Interviewer: The target is a PTS EIIA type-2 domain-containing protein from Bacillota, possibly just one domain of it, with this sequence: MIEQLFTAQTVAVDVPARDWEEAVRFGGALLAASGAAEERYGEAMVETVKSIGSYIVIAPGLAMPHARPECGAKRLGMAFVRLAHPVPFGNEEYDPVDLLVFLCAPDHNSHISAIAELMELIEDEAFLTRVRAGMSKDEILDDIRKKEFSAS

The starting design is an 84-residue minibinder: GPKLFNFKLENRESLKKQFEEFKKEFRKAMKESPEVTEEYVEKAEKLFKKVDKRLDNPDADLELTYIMIKMINEIYITPLVLPQ

This is the structural model for those sequences.
């Protein structure tokens, strides 16, 4: 399922964000351009991070920004971003962040289903290592699309 | 009101105890939340089983299991912190 949500429009590498807010708004713009979210969703993700802190930094250098469906999610969408330079999110354990996976879902059931499949992608340590070694956008897309997701 | 969980990775037994408390609080909170469906709870319980199997398997990578728990924590936090 999620392998089809990543496209040439929703995968970006070497993104020059100066801070975490710019990085999160960039991901929101990718989701909006793909039609998965309204323009306001990026700001909603920023407000979520401000409200609940850096809990969205879930692994060394990896953040999973998202907001509630009611904040402008139109359909299930994902975006994958590698930053040109890592930025701090305020997470003492895992900062700085250089990889972001953005998620939007139109309802809570779609949201939890997307998280389930995303766990399968994150489990692939070799994939994340290759991404950090400088994979191109097309290589990232090819790797994701070769992966068989089970979510069972 | 419900409390945000701040999981700590110390050792397998400690993480198991933290996850058990999380599941208990999740179930209590979902019973009190009119916006959640039976389907949502069923999907969450499937993820809990996946994590429980990893916690009970000493060969399963503990740091990766900890990451999975933090992702599951987003299920709990998201419905409870945003206005309905």
């Amino acid at each position: 399922m999620i392998e089809q949500l990543f496209t040439a429009q929703t995968v970006a590498v070497d993104v020059p964000a100066r801070d975490w807010e710019e990085a999160v708004r960039f991901g929101g713009a990718l989701l909006a351009a793909s039609g998965a979210a309204e323009e306001r969703y990026g700001e909603a993700m920023v407000e979520t991070v401000k409200s609940i802190g850096s809990y969205i930094v879930i692994a060394p250098g990896l953040a999973m920004p998202h907001a509630r469906p009611e904040c402008g999610a139109k359909r299930l969408g994902m975006a994958f971003v590698r930053l040109a330079h890592p930025v701090p999110f305020g997470n003492e354990e895992y900062d700085p962040v250089d990889l972001l996976v953005f998620l939007c879902a139109p309802d809570h059931n779609s949201h939890i289903s997307a998280i389930a499949e995303l766990m399968e992608l994150i489990e692939d340590e070799a994939f994340l290592t290759r991404v950090r070694a400088g994979m191109s956008k097309d290589e990232i897309l090819d790797d994701i699309r070769k992966k068989e997701f089970s979510a069972s | 009101g419900p409390k945000l969980f701040n999981f700590k990775l110390e050792n397998r037994e400690s993480l198991k105890k933290q996850f058990e408390e999380f599941k208990k609080e999740f179930r209590k909170a979902m019973k009190e939340s009119p916006e959640v469906t039976e389907e949502y709870v069923e999907k969450a319980e499937k993820l809990f089983k996946k994590v429980d199997k990893r916690l009970d398997n000493p060969d399963a990578d503990l740091e990766l299991t900890y990451i999975m728990i933090k992702m599951i924590n987003e299920i709990y936090i998201t419905p409870l912190v945003l206005p309905q």

How does it sit on the target?

Designer: Mainly through its second and third helices. From the second, Tyr40, Lys43 and Leu47 gather around the target's Ile112. From the third, Met71 lies in a hydrophobic patch formed by the target's Ile58, Ile115, Leu118, Met119 and Ile122, while Glu74 and Thr78 hydrogen-bond to the target's His66. Binder Lys50 and Lys70 form salt bridges with target Glu123 and Glu93, respectively.

All structures here, and all verdicts on whether binding strengthens, weakens or holds, are computed rather than measured. Each variant is built on and compared with the best design so far, called the reference.

Interviewer: What happens with leucine 64 to isoleucine plus methionine 71 to glutamate in the binder?

Designer: Predicted affinity falls sharply, and no reliable pose emerges. In the reference, Leu64 rests against the target's Glu123 and Met71 fills the hydrophobic patch. Burying a charged glutamate there is probably costly, although the substitution at 64 could contribute too.

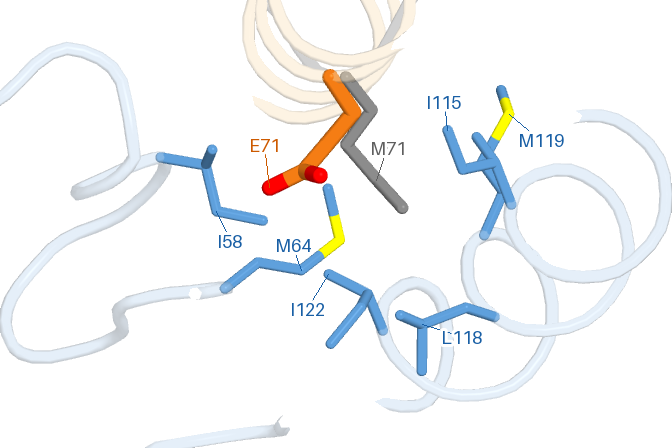
Methionine 71 to glutamate, overlaid on the reference pose near target Ile58, Ile115 and Met119, with the old side chain gray, the new one orange and target residues blue. Only one of the repeated predictions is pictured each time, with dashes for its possible hydrogen bonds; the text follows the consensus of the predictions, so the two can differ.

Interviewer: And leucine 4 to phenylalanine with lysine 43 to valine?

Designer: The pair is predicted to impair binding. Leu4 only grazes the target's Tyr55, whereas Lys43 lies along target Ile112 and hydrogen-bonds to Ser113. Valine is shorter and its side chain cannot make that bond. That is a plausible cause, but the new pose is uncertain and the two effects cannot be separated.

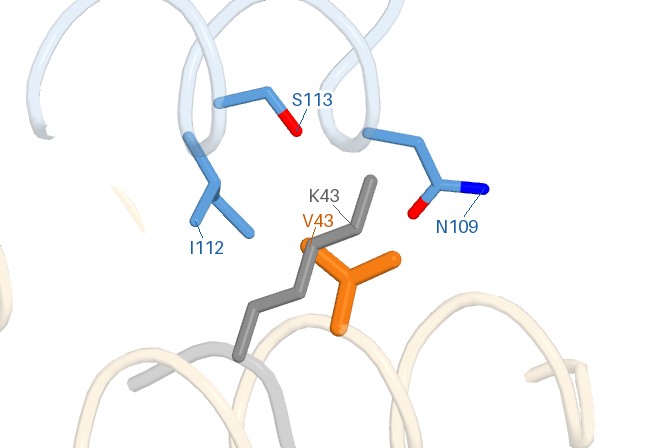
Lysine 43 to valine beside target Asn109, Ile112 and Ser113.

Interviewer: How about tyrosine 40 to tryptophan and leucine 47 to aspartate?

Designer: Computed binding goes down steeply, leaving no trustworthy pose. Tyr40 normally sits against the target's His108 and Ile112, and Leu47 covers its Ile112 and Ala116. Tryptophan may crowd the first site, and aspartate would bring charge to a nonpolar surface at the second. Either could be responsible.

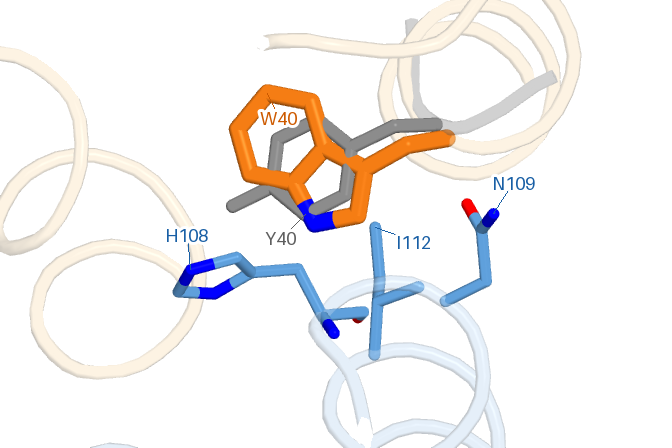
Tyrosine 40 to tryptophan, overlaid on the reference pose near target His108, Asn109 and Ile112.

Interviewer: What does phenylalanine 26 to methionine do?

Designer: This variant is predicted to bind far more weakly, and its placement is unclear. Phe26, in the binder's first helix, has no consistent contact with the target, so the interface offers no explanation. An effect on the binder's own packing is possible.

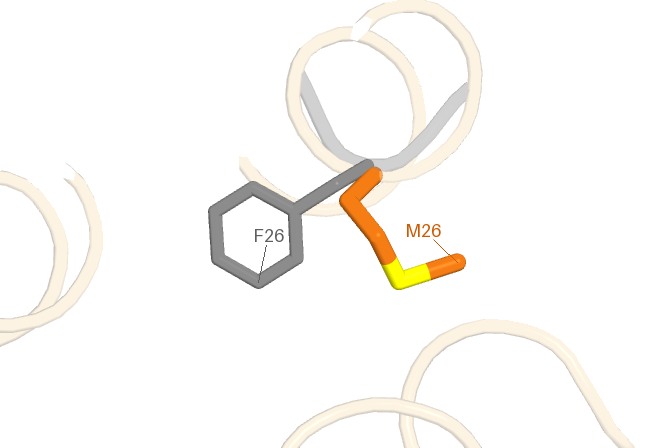
Phenylalanine 26 to methionine, overlaid on the reference pose, with no target residue close enough to draw.

Interviewer: Take isoleucine 75 to tyrosine together with proline 83 to tryptophan.

Designer: Predicted affinity falls a long way, with no dependable pose. Ile75 sits against the target's Ile112, while Pro83, in the binder's tail, just brushes target Arg68. Both replacements are much bulkier. Tyrosine may not fit between the third helix and the target, but the tryptophan cannot be ruled out.

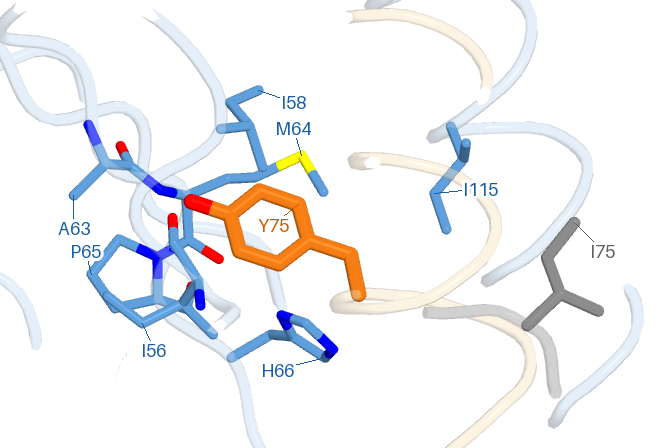
Isoleucine 75 to tyrosine, overlaid on the reference pose near target Ile58, Met64, His66 and Ile115.

Interviewer: What about phenylalanine 5 to aspartate?

Designer: It is predicted to impair binding severely, and the complex has no well-defined arrangement. Phe5, in a loop near the binder's beginning, makes only glancing contact with the target's Tyr55. That hardly accounts for the loss, though swapping an aromatic ring for a charge might unsettle the binder locally.

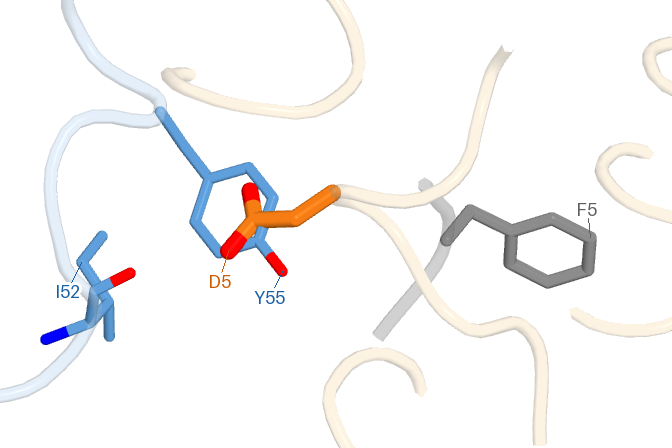
Phenylalanine 5 to aspartate, overlaid on the reference pose near target Ile52 and Tyr55.

Interviewer: And aspartate 61 to lysine?

Designer: Computed binding goes down drastically, without a credible pose. Asp61, in the loop before the third helix, is close to the target's Glu125, so a positive charge might seem helpful. The contacts do not explain the result. Aspartate often stabilizes the start of a helix, and perhaps that role outweighs the repulsion.

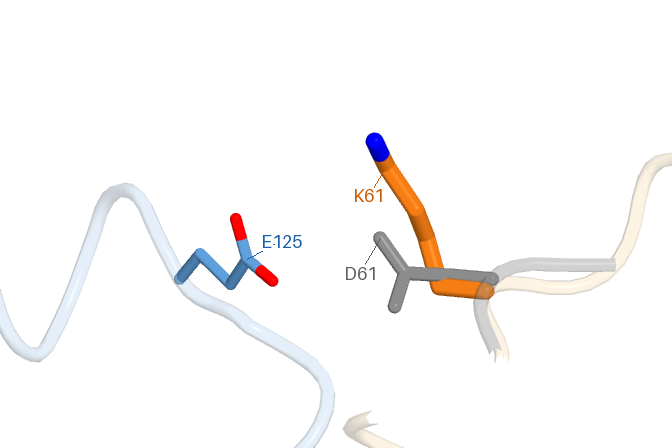
Aspartate 61 to lysine, overlaid on the reference pose near target Glu125.

Interviewer: How does tyrosine 66 to glutamine fare alongside methionine 71 to arginine?

Designer: The variant is predicted to bind much more weakly, and it cannot be placed reliably. Glutamine lacks the ring with which Tyr66 leans on the target's Tyr94 while hydrogen-bonding to its Glu93. Arginine brings charge into the hydrophobic patch, as glutamate does. That pattern suggests position 71 needs to be nonpolar, though neither charged residue appears alone. The starting design remains the reference.

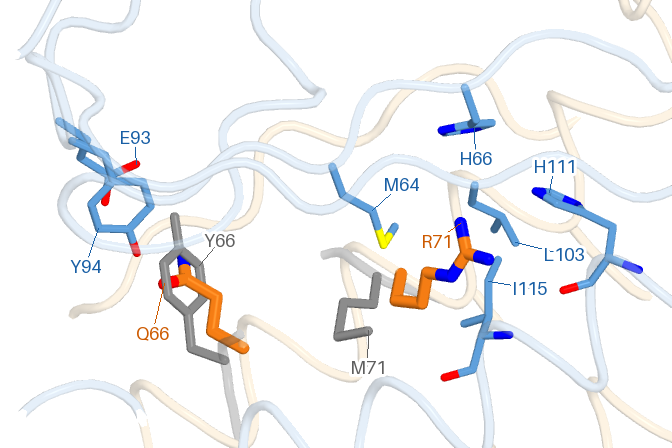
Methionine 71 to arginine and tyrosine 66 to glutamine, overlaid on the reference pose near target Met64, Glu93, Tyr94 and Ile115.

Interviewer: What comes of proline 79 to valine?

Designer: Predicted affinity rises substantially, and this variant becomes the reference. Pro79, late in the third helix, makes a backbone hydrogen bond to the target's Arg68. Valine keeps it and adds packing against target His108 and His111. Nearby, binder Ile75 gains contact with target Ile115 and Thr78 packs against target His66, while Leu82 trades target Arg68 for Ile52. Proline lacks the backbone amide hydrogen that helices use, so replacing it may let this whole stretch settle better.

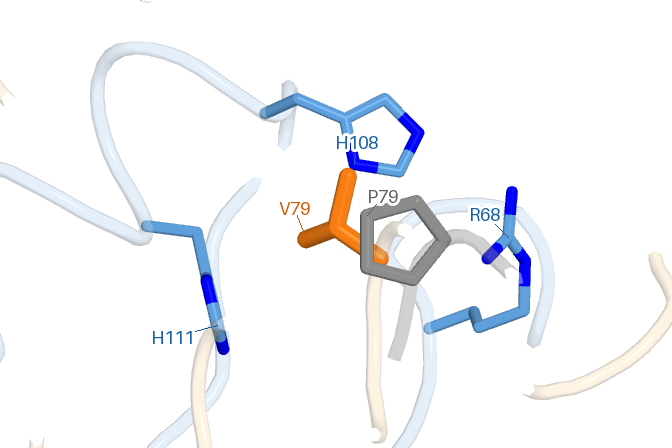
Proline 79 to valine beside target Arg68, His108 and His111.

Interviewer: What about methionine 68 to alanine with valine 79 to proline?

Designer: Together they are predicted to impair binding greatly, and the pose becomes unreliable. Alanine is too short to replace Met68's packing on the target's Met119 and Glu123. Restoring proline undoes a substitution that helps on its own, so the alanine's share is unknown.

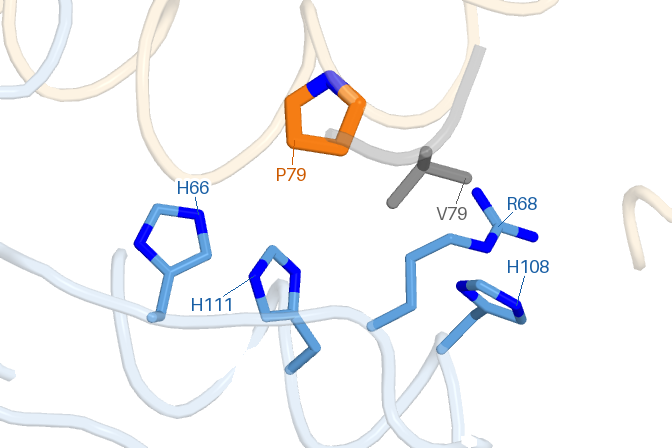
Valine 79 to proline, overlaid on the reference pose near target His66, Arg68, His108 and His111.

Interviewer: And methionine 68 to lysine?

Designer: Computed binding stays about level. Lysine's long chain still lies on the target's Met119, and its tip forms a salt bridge with target Glu123. However, binder Lys50 loses its contacts with both. One lysine seems simply to take over from the other, and the reference keeps Met68.

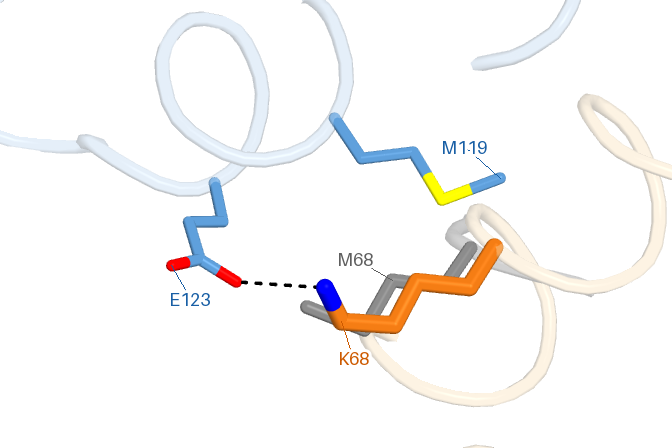
Methionine 68 to lysine beside target Met119 and Glu123.

Interviewer: What does isoleucine 77 to leucine do?

Designer: Predicted affinity hardly moves. Ile77 touches the target's Ile52 and Tyr55, and leucine retains only Tyr55. Binder Leu82 also leaves target Ile52, and hydrogen bonds from Tyr40 to target Asn109 and Thr78 to target His66 disappear. Those contacts appear individually dispensable, but with no gain, Ile77 stays.

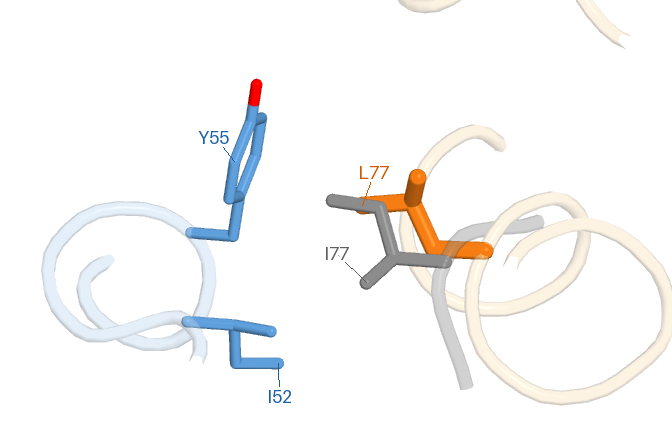
Isoleucine 77 to leucine beside target Ile52 and Tyr55.

Interviewer: How about valine 79 to glutamine?

Designer: It is predicted to bind about as tightly. Glutamine loses the backbone bond to the target's Arg68, but both packs against and hydrogen-bonds to its His108 and His111. Binder Thr37 also gains a bond to target Asn109, and Met71 reaches target Met64. Since such different residues do equally well at 79, escaping proline may be what matters most. Valine is retained.

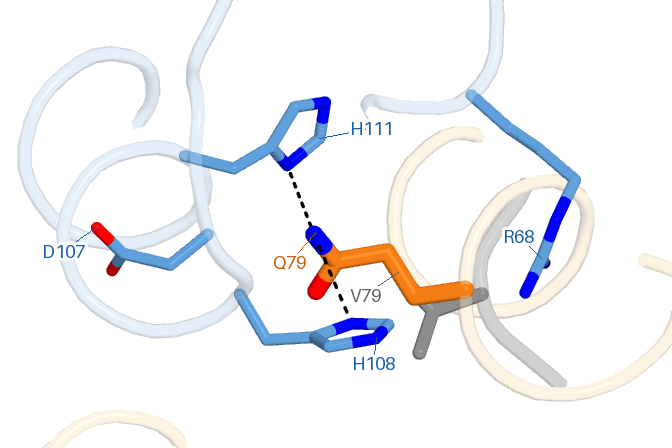
Valine 79 to glutamine beside target Arg68, Asp107, His108 and His111.

Interviewer: Consider phenylalanine 26 to methionine combined with leucine 80 to phenylalanine.

Designer: The combination is predicted to improve binding, and it becomes the reference. Neither position touches the target consistently, before or after. Elsewhere, binder Thr37 gains a hydrogen bond to target Asn109, and Leu82 gains packing on target Thr48 and Arg68, so the effect may be indirect, through the binder's shape. Met26 alone sharply lowers predicted binding in the starting design. Here it accompanies Phe80 and Val79, so context evidently matters, and neither new substitution can take the credit alone.

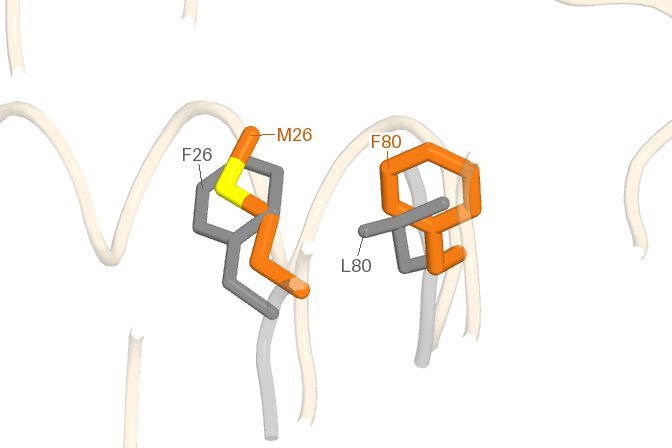
Phenylalanine 26 to methionine and leucine 80 to phenylalanine, with no target residue close enough to draw.

Interviewer: What happens with tyrosine 66 to arginine and valine 79 to proline?

Designer: Computed binding goes down. Arginine replaces Tyr66's packing and hydrogen bond with a salt bridge to the target's Glu93 and a hydrogen bond to its Tyr94, but binder Lys70 loses its own bridge to Glu93. Proline keeps valine's contacts with target Arg68 and His108, yet binder Glu35 loses its bonds to both. Proline is a reasonable suspect given the other variants, though arginine may contribute.

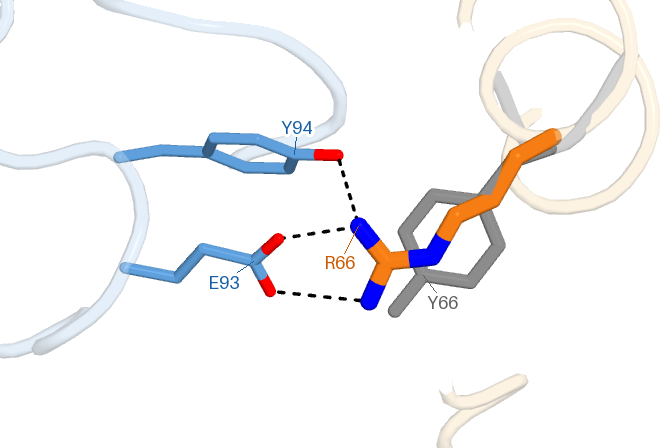
Tyrosine 66 to arginine beside target Glu93 and Tyr94.

Interviewer: And leucine 64 to tyrosine?

Designer: Predicted affinity is essentially unchanged. Leu64 now rests on the target's Ile122, Glu123 and Glu125. Tyrosine keeps Glu123 and hydrogen-bonds to the backbone of target Met119. Meanwhile binder Lys50 loses target Met119 and Glu123, and binder Met68 loses Glu123. The gain and losses may cancel, and Leu64 stays.

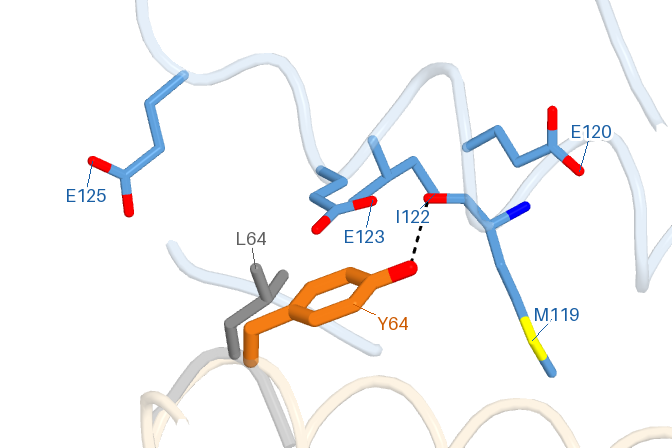
Leucine 64 to tyrosine beside target Met119, Ile122, Glu123 and Glu125.

Interviewer: What about methionine 71 to phenylalanine plus isoleucine 72 to valine?

Designer: Computed binding holds steady. Phenylalanine keeps methionine's contacts in the hydrophobic patch and also reaches the target's Ile122, which binder Leu64 gives up. Val72 packs on target Met119, which Ile72 only skims, while binder Lys50 loses that contact. The patch seems to accept either large nonpolar side chain, at least with this pairing. The reference stands.

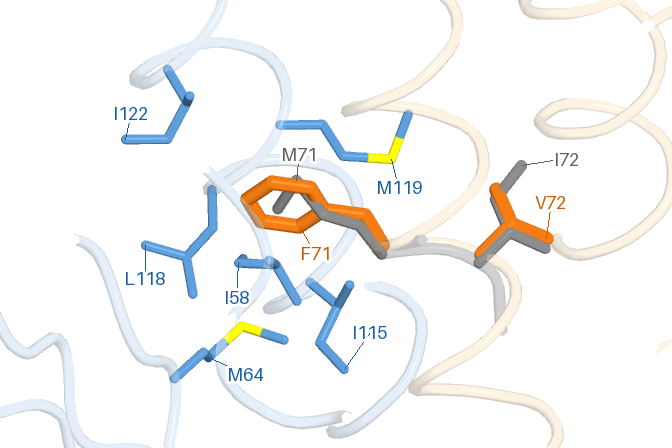
Methionine 71 to phenylalanine and isoleucine 72 to valine near target Ile58, Ile115, Leu118, Met119 and Ile122.

Interviewer: How do phenylalanine 5 to tyrosine and alanine 44 to glycine fare?

Designer: The variant is predicted to bind much as the reference does, and is not carried forward. Old and new residues alike make only marginal contact, position 5 with the target's Tyr55 and position 44 with its Ile112. Tyrosine keeps the ring that aspartate lacks, which may explain why it is tolerated at 5.

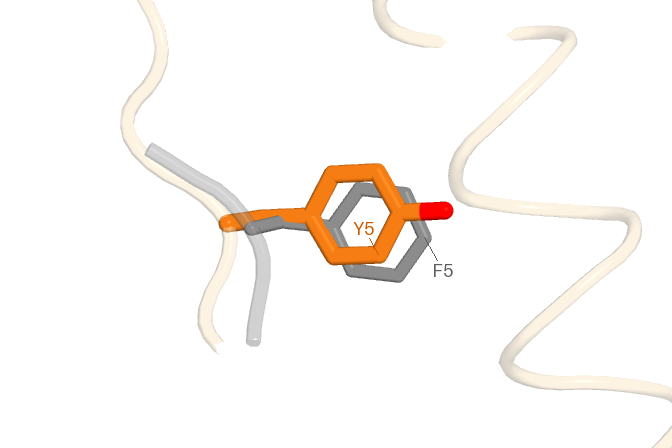
Phenylalanine 5 to tyrosine, with no target residue close enough to draw.

Interviewer: Which design comes out best overall?

Designer: The one carrying proline 79 to valine, phenylalanine 26 to methionine and leucine 80 to phenylalanine. It is predicted to bind far more tightly than the starting design, with a confidently modelled interface.

Its sequence is: GPKLFNFKLENRESLKKQFEEFKKEMRKAMKESPEVTEEYVEKAEKLFKKVDKRLDNPDADLELTYIMIKMINEIYITVFVLPQ

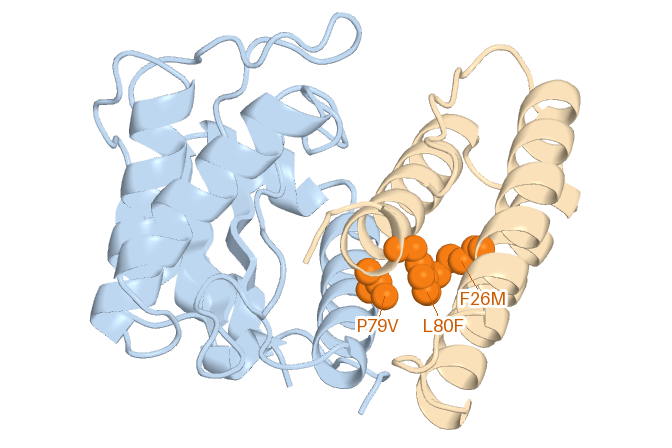
The whole final complex, with the target pale blue, the binder pale orange and the side chains that differ from the start as orange spheres.

Interviewer: So what does this target want from a binder?

Designer: The predictions favor a nonpolar center. That means methionine or phenylalanine at binder position 71, facing target Ile58, Ile115, Leu118 and Met119, with Tyr40, Leu47 and Ile75 around target Ile112. At 79 they favor valine or glutamine, facing target His108, and at 68 a long chain, methionine or lysine, across target Met119.

Around that center, the best model has binder Lys50 and Lys70 pairing with target Glu123 and Glu93, Lys43 bonding to target Ser113, Tyr66 against target Tyr94, and Glu35 and Thr78 engaging target Arg68. Adding a salt bridge to an already paired target glutamate brings no predicted gain in these variants.

The predictions argue against proline at 79 and, less directly because those substitutions come in pairs, against charge at 47 or 71 and extra bulk at 40 or 75. Positions with little target contact matter too: the predictions favor keeping an aromatic ring at 5, keeping Asp61 rather than lysine despite its like-charged neighbor, and using Met26 only together with Val79 and Phe80.